Edits to a minibinder against 6-carboxy-5,6,7,8-tetrahydropterin synthase

A loop proline, with a phenylalanine next to it, marks a nonpolar patch on 6-carboxy-5,6,7,8-tetrahydropterin synthase from Elusimicrobiota, the target of a 92-residue minibinder. Nearby helices present lysine and arginine side chains. All structures and outcomes described here are computed, and none comes from an experiment.

Target sequence, possibly one domain of the protein: MKKVYLTQCGQFAARHGHGGTLAEASHEHNFHYEITFHGPLNEEGYLIDFRVLQDFFTHKINTRLHHADLNSLFSNPTTETLAIWLFERVQAKFPFVYSVKVAEESDRWIEYRGEE

Starting binder: MSEEELERKMIEVKDFAEDIRFAKSEPGSVEEDLAKMATLQQLKQLIEYTEKKIAKAREVLAFYPDDEELKEIIALAEEYLAAVRAVYEAKQ

The two are predicted to dock like this:
Amino acid sequence: MKKVYLTQCGQFAARHGHGGTLAEASHEHNFHYEITFHGPLNEEGYLIDFRVLQDFFTHKINTRLHHADLNSLFSNPTTETLAIWLFERVQAKFPFVYSVKVAEESDRWIEYRGEE
Amino acid sequence: MSEEELERKMIEVKDFAEDIRFAKSEPGSVEEDLAKMATLQQLKQLIEYTEKKIAKAREVLAFYPDDEELKEIIALAEEYLAAVRAVYEAKQ
């Protein structure tokens, strides 16, 4: 059975901070993410119906994160903790999620693959 | 537990309930989708994740023992966990 990787890219703007550096910025930061799924094709030849995927990201991911204060969701909002959070939210609907990658206005990406 | 920590746990628990409700609102069955798409390892991860959420929901319920919404969330999550476990056992 043939299997594929599907990557959904997205972005959002959010606030985050802890003492010191956030007071200097005082504005939202842009985050980019890549969420990769791995699994078999269905009978129609695709892994996930793109409308289902788009609806999920609109209603479950971007609604929670866009313009949010990440400190209300995490005690320590780092790109690492955000990547884990994203993976777990996606995993609840799509257990075949393979990885999540996150970058905060940077060429450096954190990747989480669900490993303990 | 601090008031902030309790609030974060409440948000986390409610988000998980909405995720389950969203998964169950689609055509087809959760069990059928899991059986087709998830490996044994992925099902095990989902079982452990769901168990942790239920434990967290019960922890929050201890602070609000008459909260009917939390009770409903726990019941929903336990039903979901049973479905995931059934698929895991069938694939072993």
């Amino acid at each position: 059975m043939k299997k594929v990787y599907l990557t959904q890219c997205g972005q959002f703007a959010a606030r985050h901070g802890h003492g010191g550096t956030l007071a200097e910025a005082s504005h939202e930061h842009n985050f980019h993410y890549e969420i990769t799924f791995h699994g078999p094709l269905n009978e129609e030849g695709y892994l996930i119906d793109f409308r289902v995927l788009q609806d999920f990201f609109t209603h479950k991911i971007n609604t929670r994160l866009h313009h949010a204060d990440l400190n209300s969701l995490f005690s320590n909002p780092t790109t690492e903790t955000l990547a884990i959070w994203l993976f777990e939210r996606v995993q609840a609907k799509f257990p075949f999620v393979y990885s999540v990658k996150v970058a905060e206005e940077s060429d450096r990406w954190i990747e989480y693959r669900g490993e303990e | 537990m601090s008031e902030e920590e309790l609030e974060r746990k409440m948000i986390e628990v409610k988000d998980f309930a909405e995720d389950i409700r969203f998964a169950k609102s689609e055509p087809g069955s959760v069990e059928e989708d899991l059986a087709k798409m998830a490996t044994l390892q992925q099902l095990k991860q989902l079982i452990e994740y769901t168990e942790k959420k239920i434990a967290k929901a019960r922890e929050v319920l201890a602070f609000y023992p008459d909260d009917e919404e939390l009770k409903e969330i726990i019941a929903l999550a336990e039903e979901y966990l049973a479905a995931v476990r059934a698929v895991y056992e069938a694939k072993q």

Initially, the binder's first helix meets target K60, R64 and R89, while its second and third helices lie against target P95 and F96. Each design is made from and compared with the reference, the best binder so far, which at first is the starting sequence.

The first design combines Q41E and Q42G in the third helix, and predicted affinity falls sharply. Binder Q41 has no steady contact, whereas Q42 rests on target P95 and F96. The variant cannot be placed reliably. Glycine may remove that packing and loosen the helix, but the added charge could also contribute.

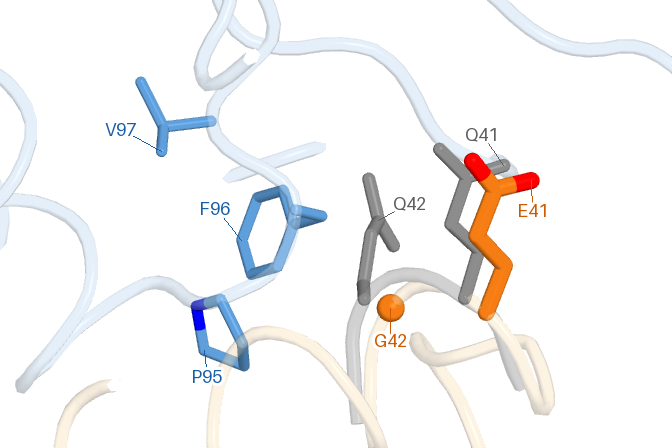
Q42G and Q41E, laid onto the reference pose near target P95, F96 and V97, with old side chains gray, new ones orange and target residues blue. In every panel, a dashed line is a polar contact in that particular model; a bond that most other predictions lack is treated as absent in the text.

With Q42G and Y49F, predicted binding is weaker. Besides losing the Q42 side chain, the binder gives up the Y49 hydroxyl, in a third-helix residue that hydrogen bonds to the backbone of target E88. The pose is uncertain, and the two effects cannot be separated.

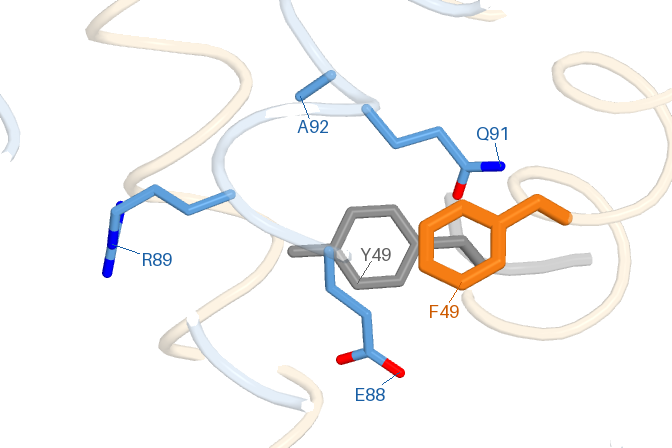
Y49F beside target E88, R89, Q91 and A92.

D19P with K52M comes out behind in the prediction. Binder D19, in the first helix, forms salt bridges with target K60 and R89, and K52, in the third, pairs with target E116. No dependable pose emerges, but both replacements lack charge, and proline probably distorts the helix.

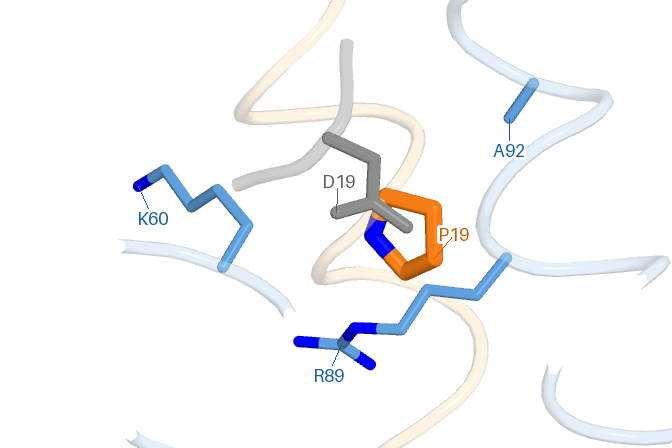
D19P near target K60, R89 and A92.

The third-helix pair Q45F and L46E is predicted to be strongly deleterious. Binder Q45 hydrogen bonds to the backbone of target G114, and L46 grazes target Q91, A92 and P95. The new contacts are unresolved. Phenylalanine has no polar side-chain group for that bond, and glutamate may be costly in largely nonpolar surroundings.

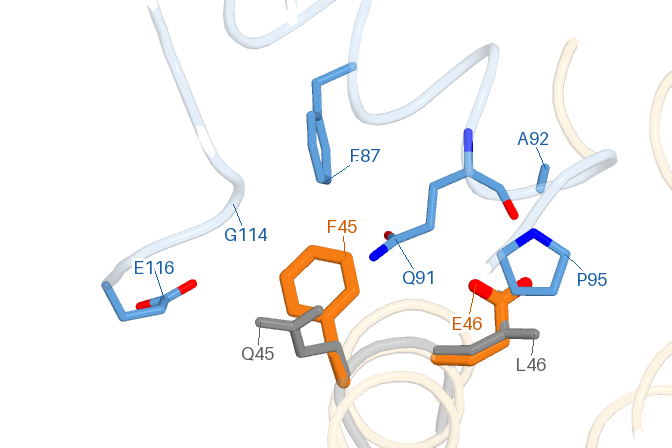
Q45F and L46E, laid onto the reference pose near target Q91, A92, P95 and G114.

For K36S with L46H, predicted affinity is lower. Binder K36, in the second helix, has no lasting contact with the target. Without a reliable pose, one can only infer that histidine, like glutamate, may be too polar to replace L46 near target P95.

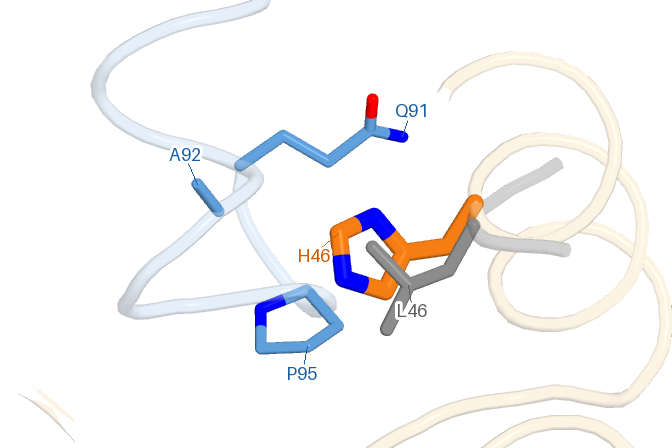
L46H near target Q91, A92 and P95.

Combining I11A and M37F weakens predicted binding. Binder I11, in the first helix, brushes target R64, S72 and L73, while M37, in the second, lies against target P40 and F96. The variant's placement is unclear. A rigid ring may fit less readily than flexible methionine, although trimming I11 could matter too.

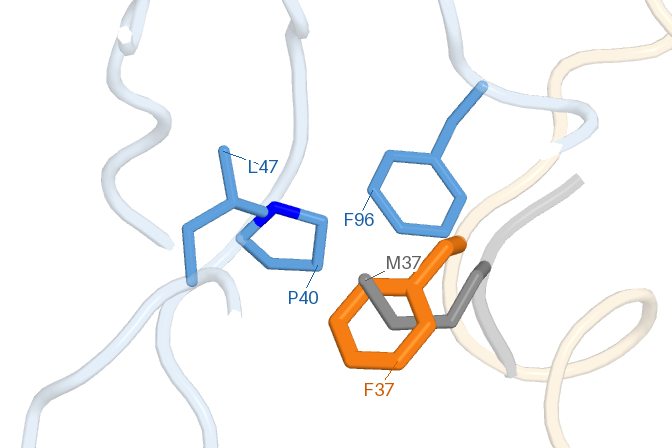
M37F beside target P40, L47 and F96.

Predicted affinity also falls with D15E and K52Y. Binder D15, in the first helix, pairs with target R64 and R89. Glutamate keeps its charge but extends its reach, and tyrosine cannot reproduce the salt bridge from K52 to target E116. Either could explain the result, as the model settles on no clear pose.

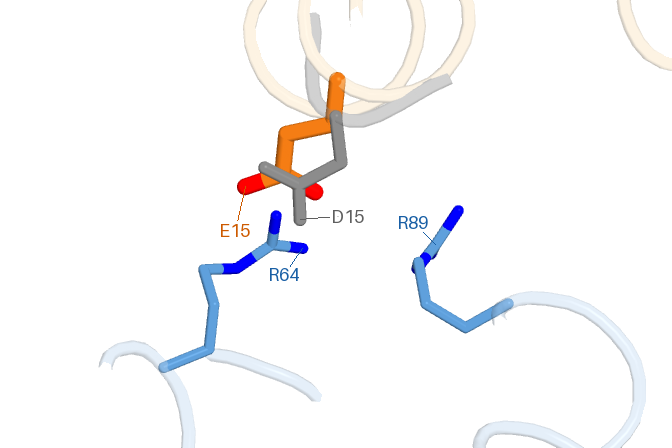
D15E near target R64 and R89.

I11F with D19E is predicted to be deleterious. One edit adds bulk at a marginal contact, and the other lengthens the acid that bridges target K60 and R89. Neither new side chain can be located with confidence, leaving the cause open.

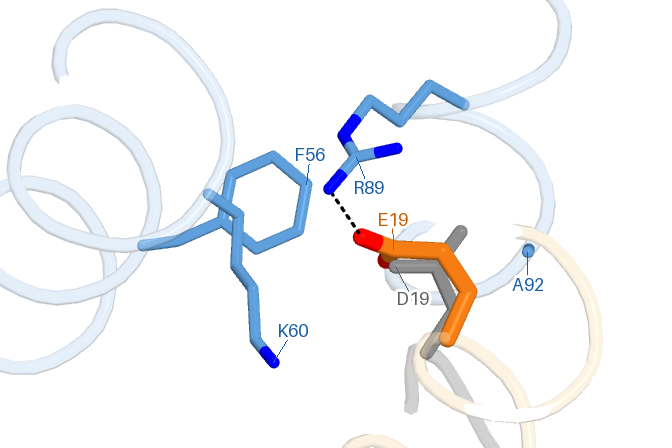
D19E near target F56, K60, R89 and A92.

Y49F alone is predicted to be neutral and is not retained. The hydrogen bond to the backbone of target E88 disappears, but the ring still lies against E88 and also meets target Q91. The hydroxyl seems dispensable, which points to Q42G as the likelier liability in their earlier pairing.

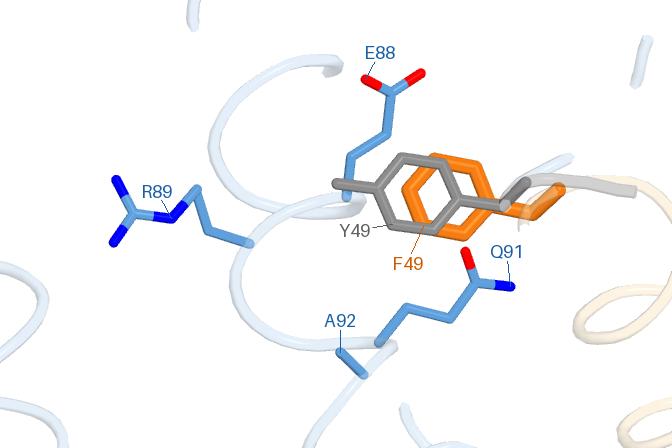
Y49F next to target E88, R89, Q91 and A92.

With E18D and D19Q, predicted affinity is about the same, so the reference stands. The binder shifts, and D18 forms salt bridges with target R64 and R89, replacing the backbone hydrogen bond from E18 to target K60. Q19 hydrogen bonds to target E88 instead of pairing with K60 and R89. Binder F22 gains packing, but R8 loses its contacts and D15 approaches the like-charged target E88. These changes appear to cancel.

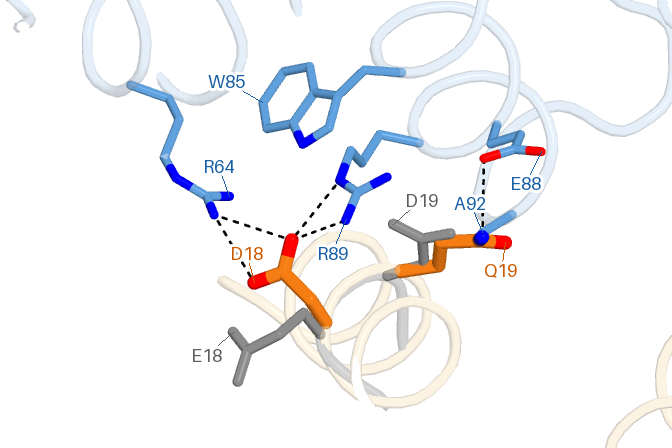
D19Q and E18D near target R64, E88 and R89, with the old binder laid onto the new pose.

D15G with E18D gives weaker predicted binding and no trustworthy pose. Glycine removes the carboxylate that pairs with target R64 and R89 and may destabilize the first helix. E18D is tolerated alongside D19Q, so D15G is the more plausible cause, though it is not isolated.

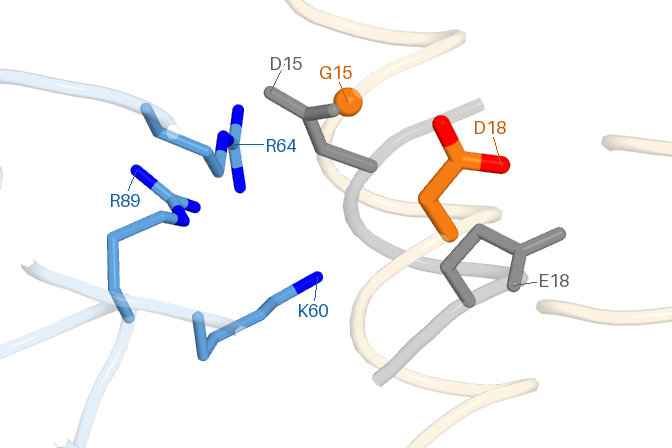
D15G and E18D near target K60, R64 and R89.

The design carrying D19W and Q45D comes out behind in the prediction. Tryptophan puts a bulky, uncharged ring where D19 meets target K60 and R89, while aspartate cannot donate a hydrogen bond to the backbone of target G114. Both are possible costs, but the binding geometry is undetermined.

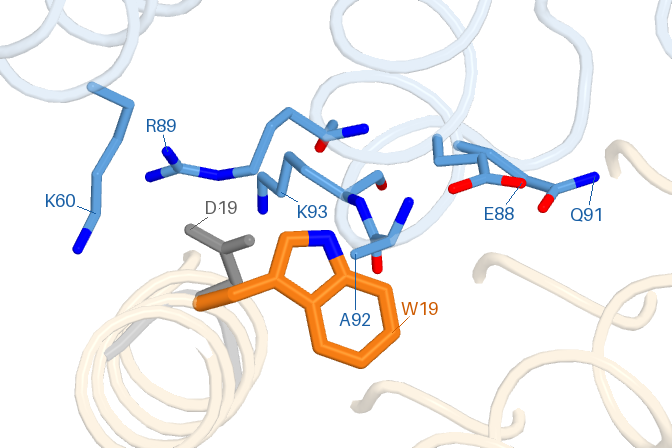
D19W, laid onto the reference pose near target K60, R89, A92 and K93.

The single edit F22R lowers predicted affinity. In the first helix, binder F22 sits against target F56, K60 and K93. Arginine yields no reliable pose, plausibly because it sacrifices aromatic packing and brings a positive charge between lysines.

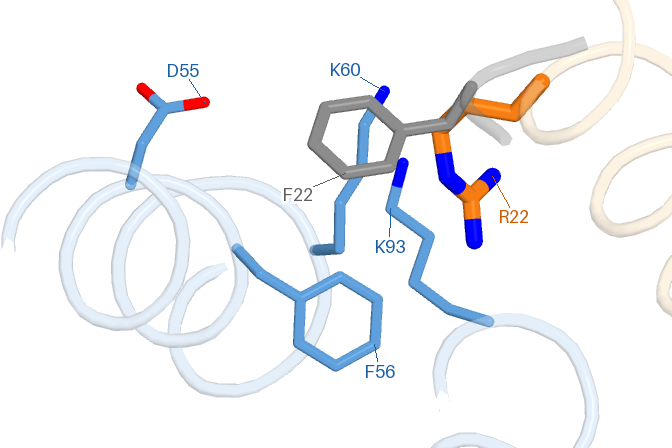
F22R among target D55, F56, K60 and K93.

With E26V and L34A, predicted affinity rises sharply, and this design becomes the reference. In the loop after the first helix, E26 gives up its salt bridge with target K93, and V26 only grazes target V52 and K93. In the second helix, A34 keeps the contact that leucine makes with target P95. Binder A23 now packs against K93, and the backbones of P27 and G28 hydrogen bond to it, while F22 leaves K93 and Y49 loses its hydrogen bond. The smaller side chains may let the loop settle closer, but neither edit can be credited alone.

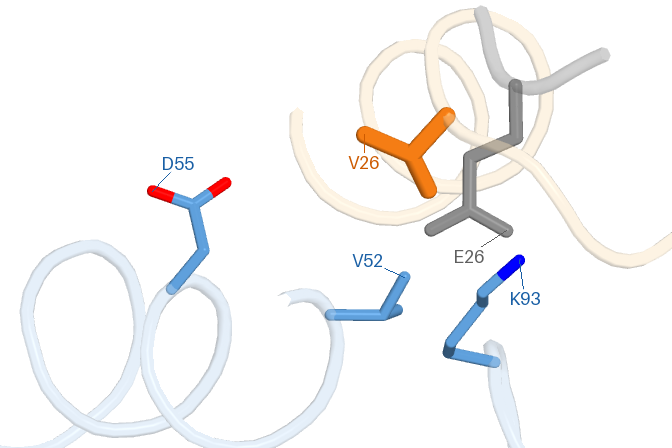
E26V near target V52, D55 and K93.

On this new reference, A38N makes predicted binding much weaker. Binder A38, in the loop between the second and third helices, rests on target P95, whereas asparagine hydrogen bonds to target K3 and H38. Binder D33 gains a salt bridge with target K93, but R8 loses its hold on target N71, F74 and S75. The larger, polar residue seems to pull the interface out of its former fit.

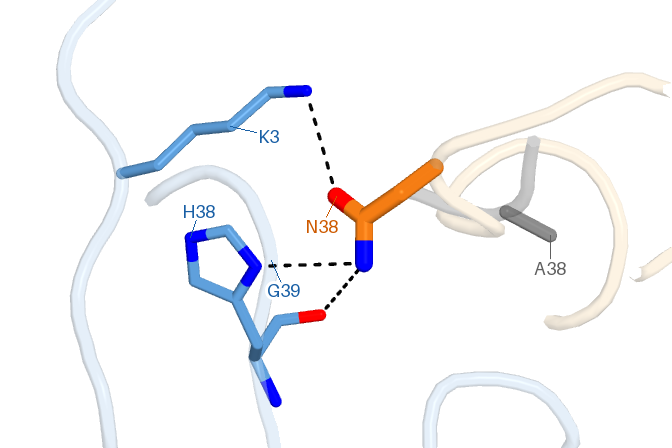
A38N near target K3, H38 and G39, with the old binder laid onto the new pose.

Q42Y with Q45H is predicted to be highly deleterious. In the reference, binder Q42 lies against target F96 and hydrogen bonds to the backbone of target V97, while Q45 bonds to that of G114. The variant has no settled pose, and its rings probably cannot match the reach of the flexible amides.

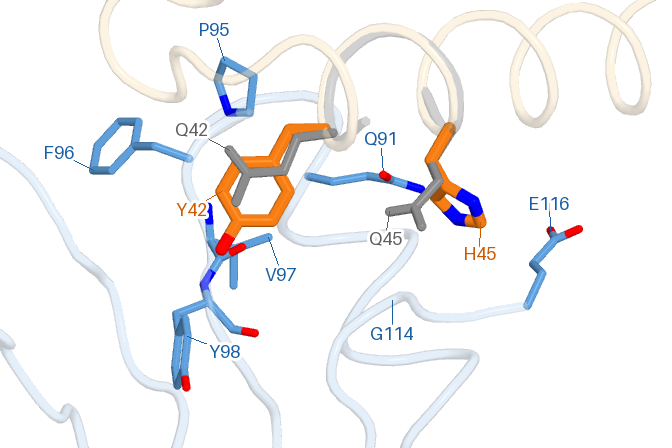
Q42Y and Q45H, laid onto the reference pose near target F96, V97 and G114.

For D19E alone, predicted affinity is far lower. Glutamate retains the salt bridge with target R89 but loses the one with target K60. Binder E18 also pairs with R89, while R8 loses contact with target N71 and F74. Charge alone appears insufficient, and the shorter aspartate seems better spaced to reach both partners.

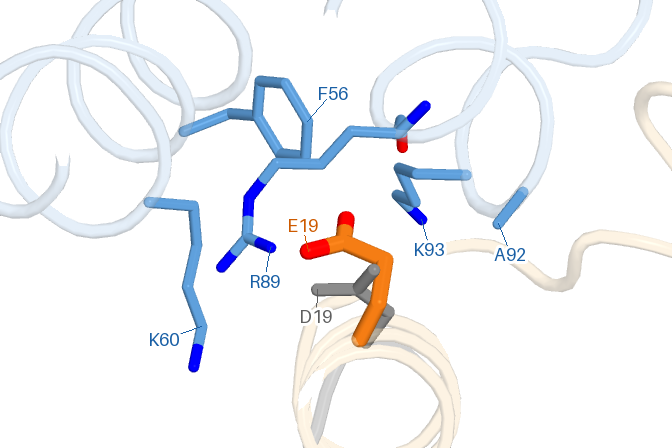
D19E near target F56, K60, R89 and K93.

Applied to the reference containing V26 and A34, Y49F is predicted to be beneficial and is carried forward. Both rings lie against target E88, and here the tyrosine has no hydrogen bond to lose. Binder F22 gains contact with target H59 and V26 with K93, although D15 leaves target R89 and R8 leaves F74. Removing an unpaired hydroxyl may ease burial, which could explain the difference from the earlier neutral result.

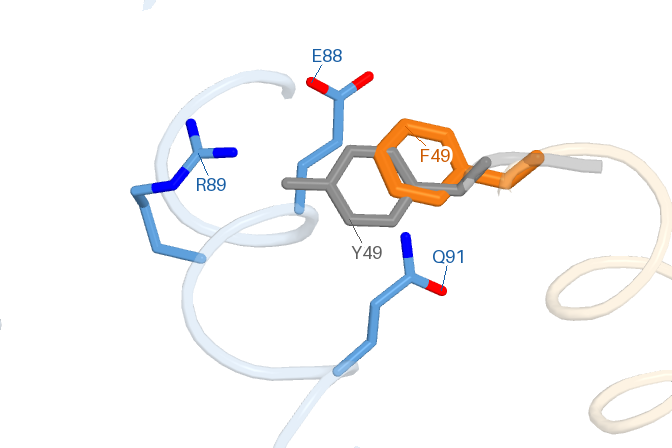
Y49F beside target E88, R89 and Q91.

With Q41E alone, predicted affinity falls. Neither residue touches the target steadily, so local contacts do not explain the result. The pose shifts: binder D15 gains contacts with target W85 and R89, while A23 and V26 lose target K93 and A38 loses P95.

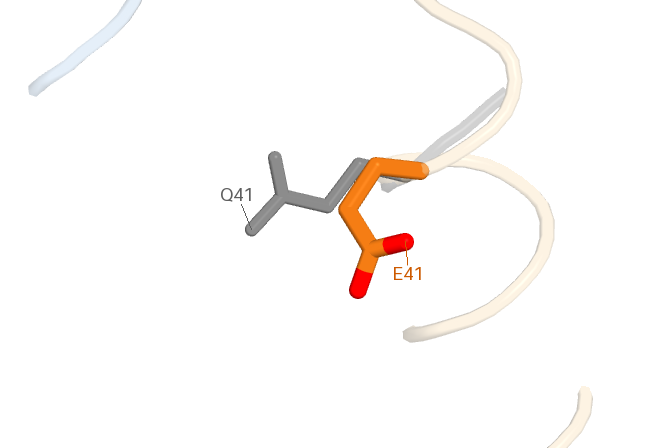
Q41E, with the old binder laid onto the new pose and no target residue close enough to draw.

The best design overall carries E26V, L34A and Y49F. It has a confidently modelled interface and much higher predicted affinity than the starting binder.

Final binder: MSEEELERKMIEVKDFAEDIRFAKSVPGSVEEDAAKMATLQQLKQLIEFTEKKIAKAREVLAFYPDDEELKEIIALAEEYLAAVRAVYEAKQ

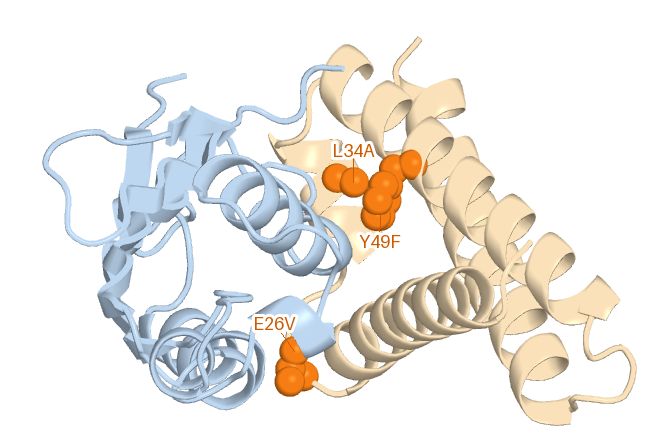
The final complex, with the target pale blue, the binder pale orange and side chains that differ from the start as orange spheres.

Against this target, the predictions favor acids on the first helix facing the basic surface: binder D15 for target R64, and the short D19 for target K60 and R89. They also favor aromatic F22 against target F56, H59 and K60. Target K93 is met by packing from binder A23, V26 and V30 and by the loop backbone, an arrangement obtained with V26 and A34 together.

Around target P95 and F96, the predictions favor small binder residues at 34 and 38 and nonpolar M37 and L46. Binder Q42 and Q45 supply amides for the target backbone at V97 and G114, F49 covers target E88, and K52 pairs with target E116, although support for M37, Q42, Q45, L46 and K52 comes only from paired edits. The edits most clearly disfavored in the predictions are a longer acid at 19, arginine at 22, asparagine at 38 and glutamate at 41. Glycine or proline in the contacting helices, and rings in place of the two glutamines, also appear best avoided.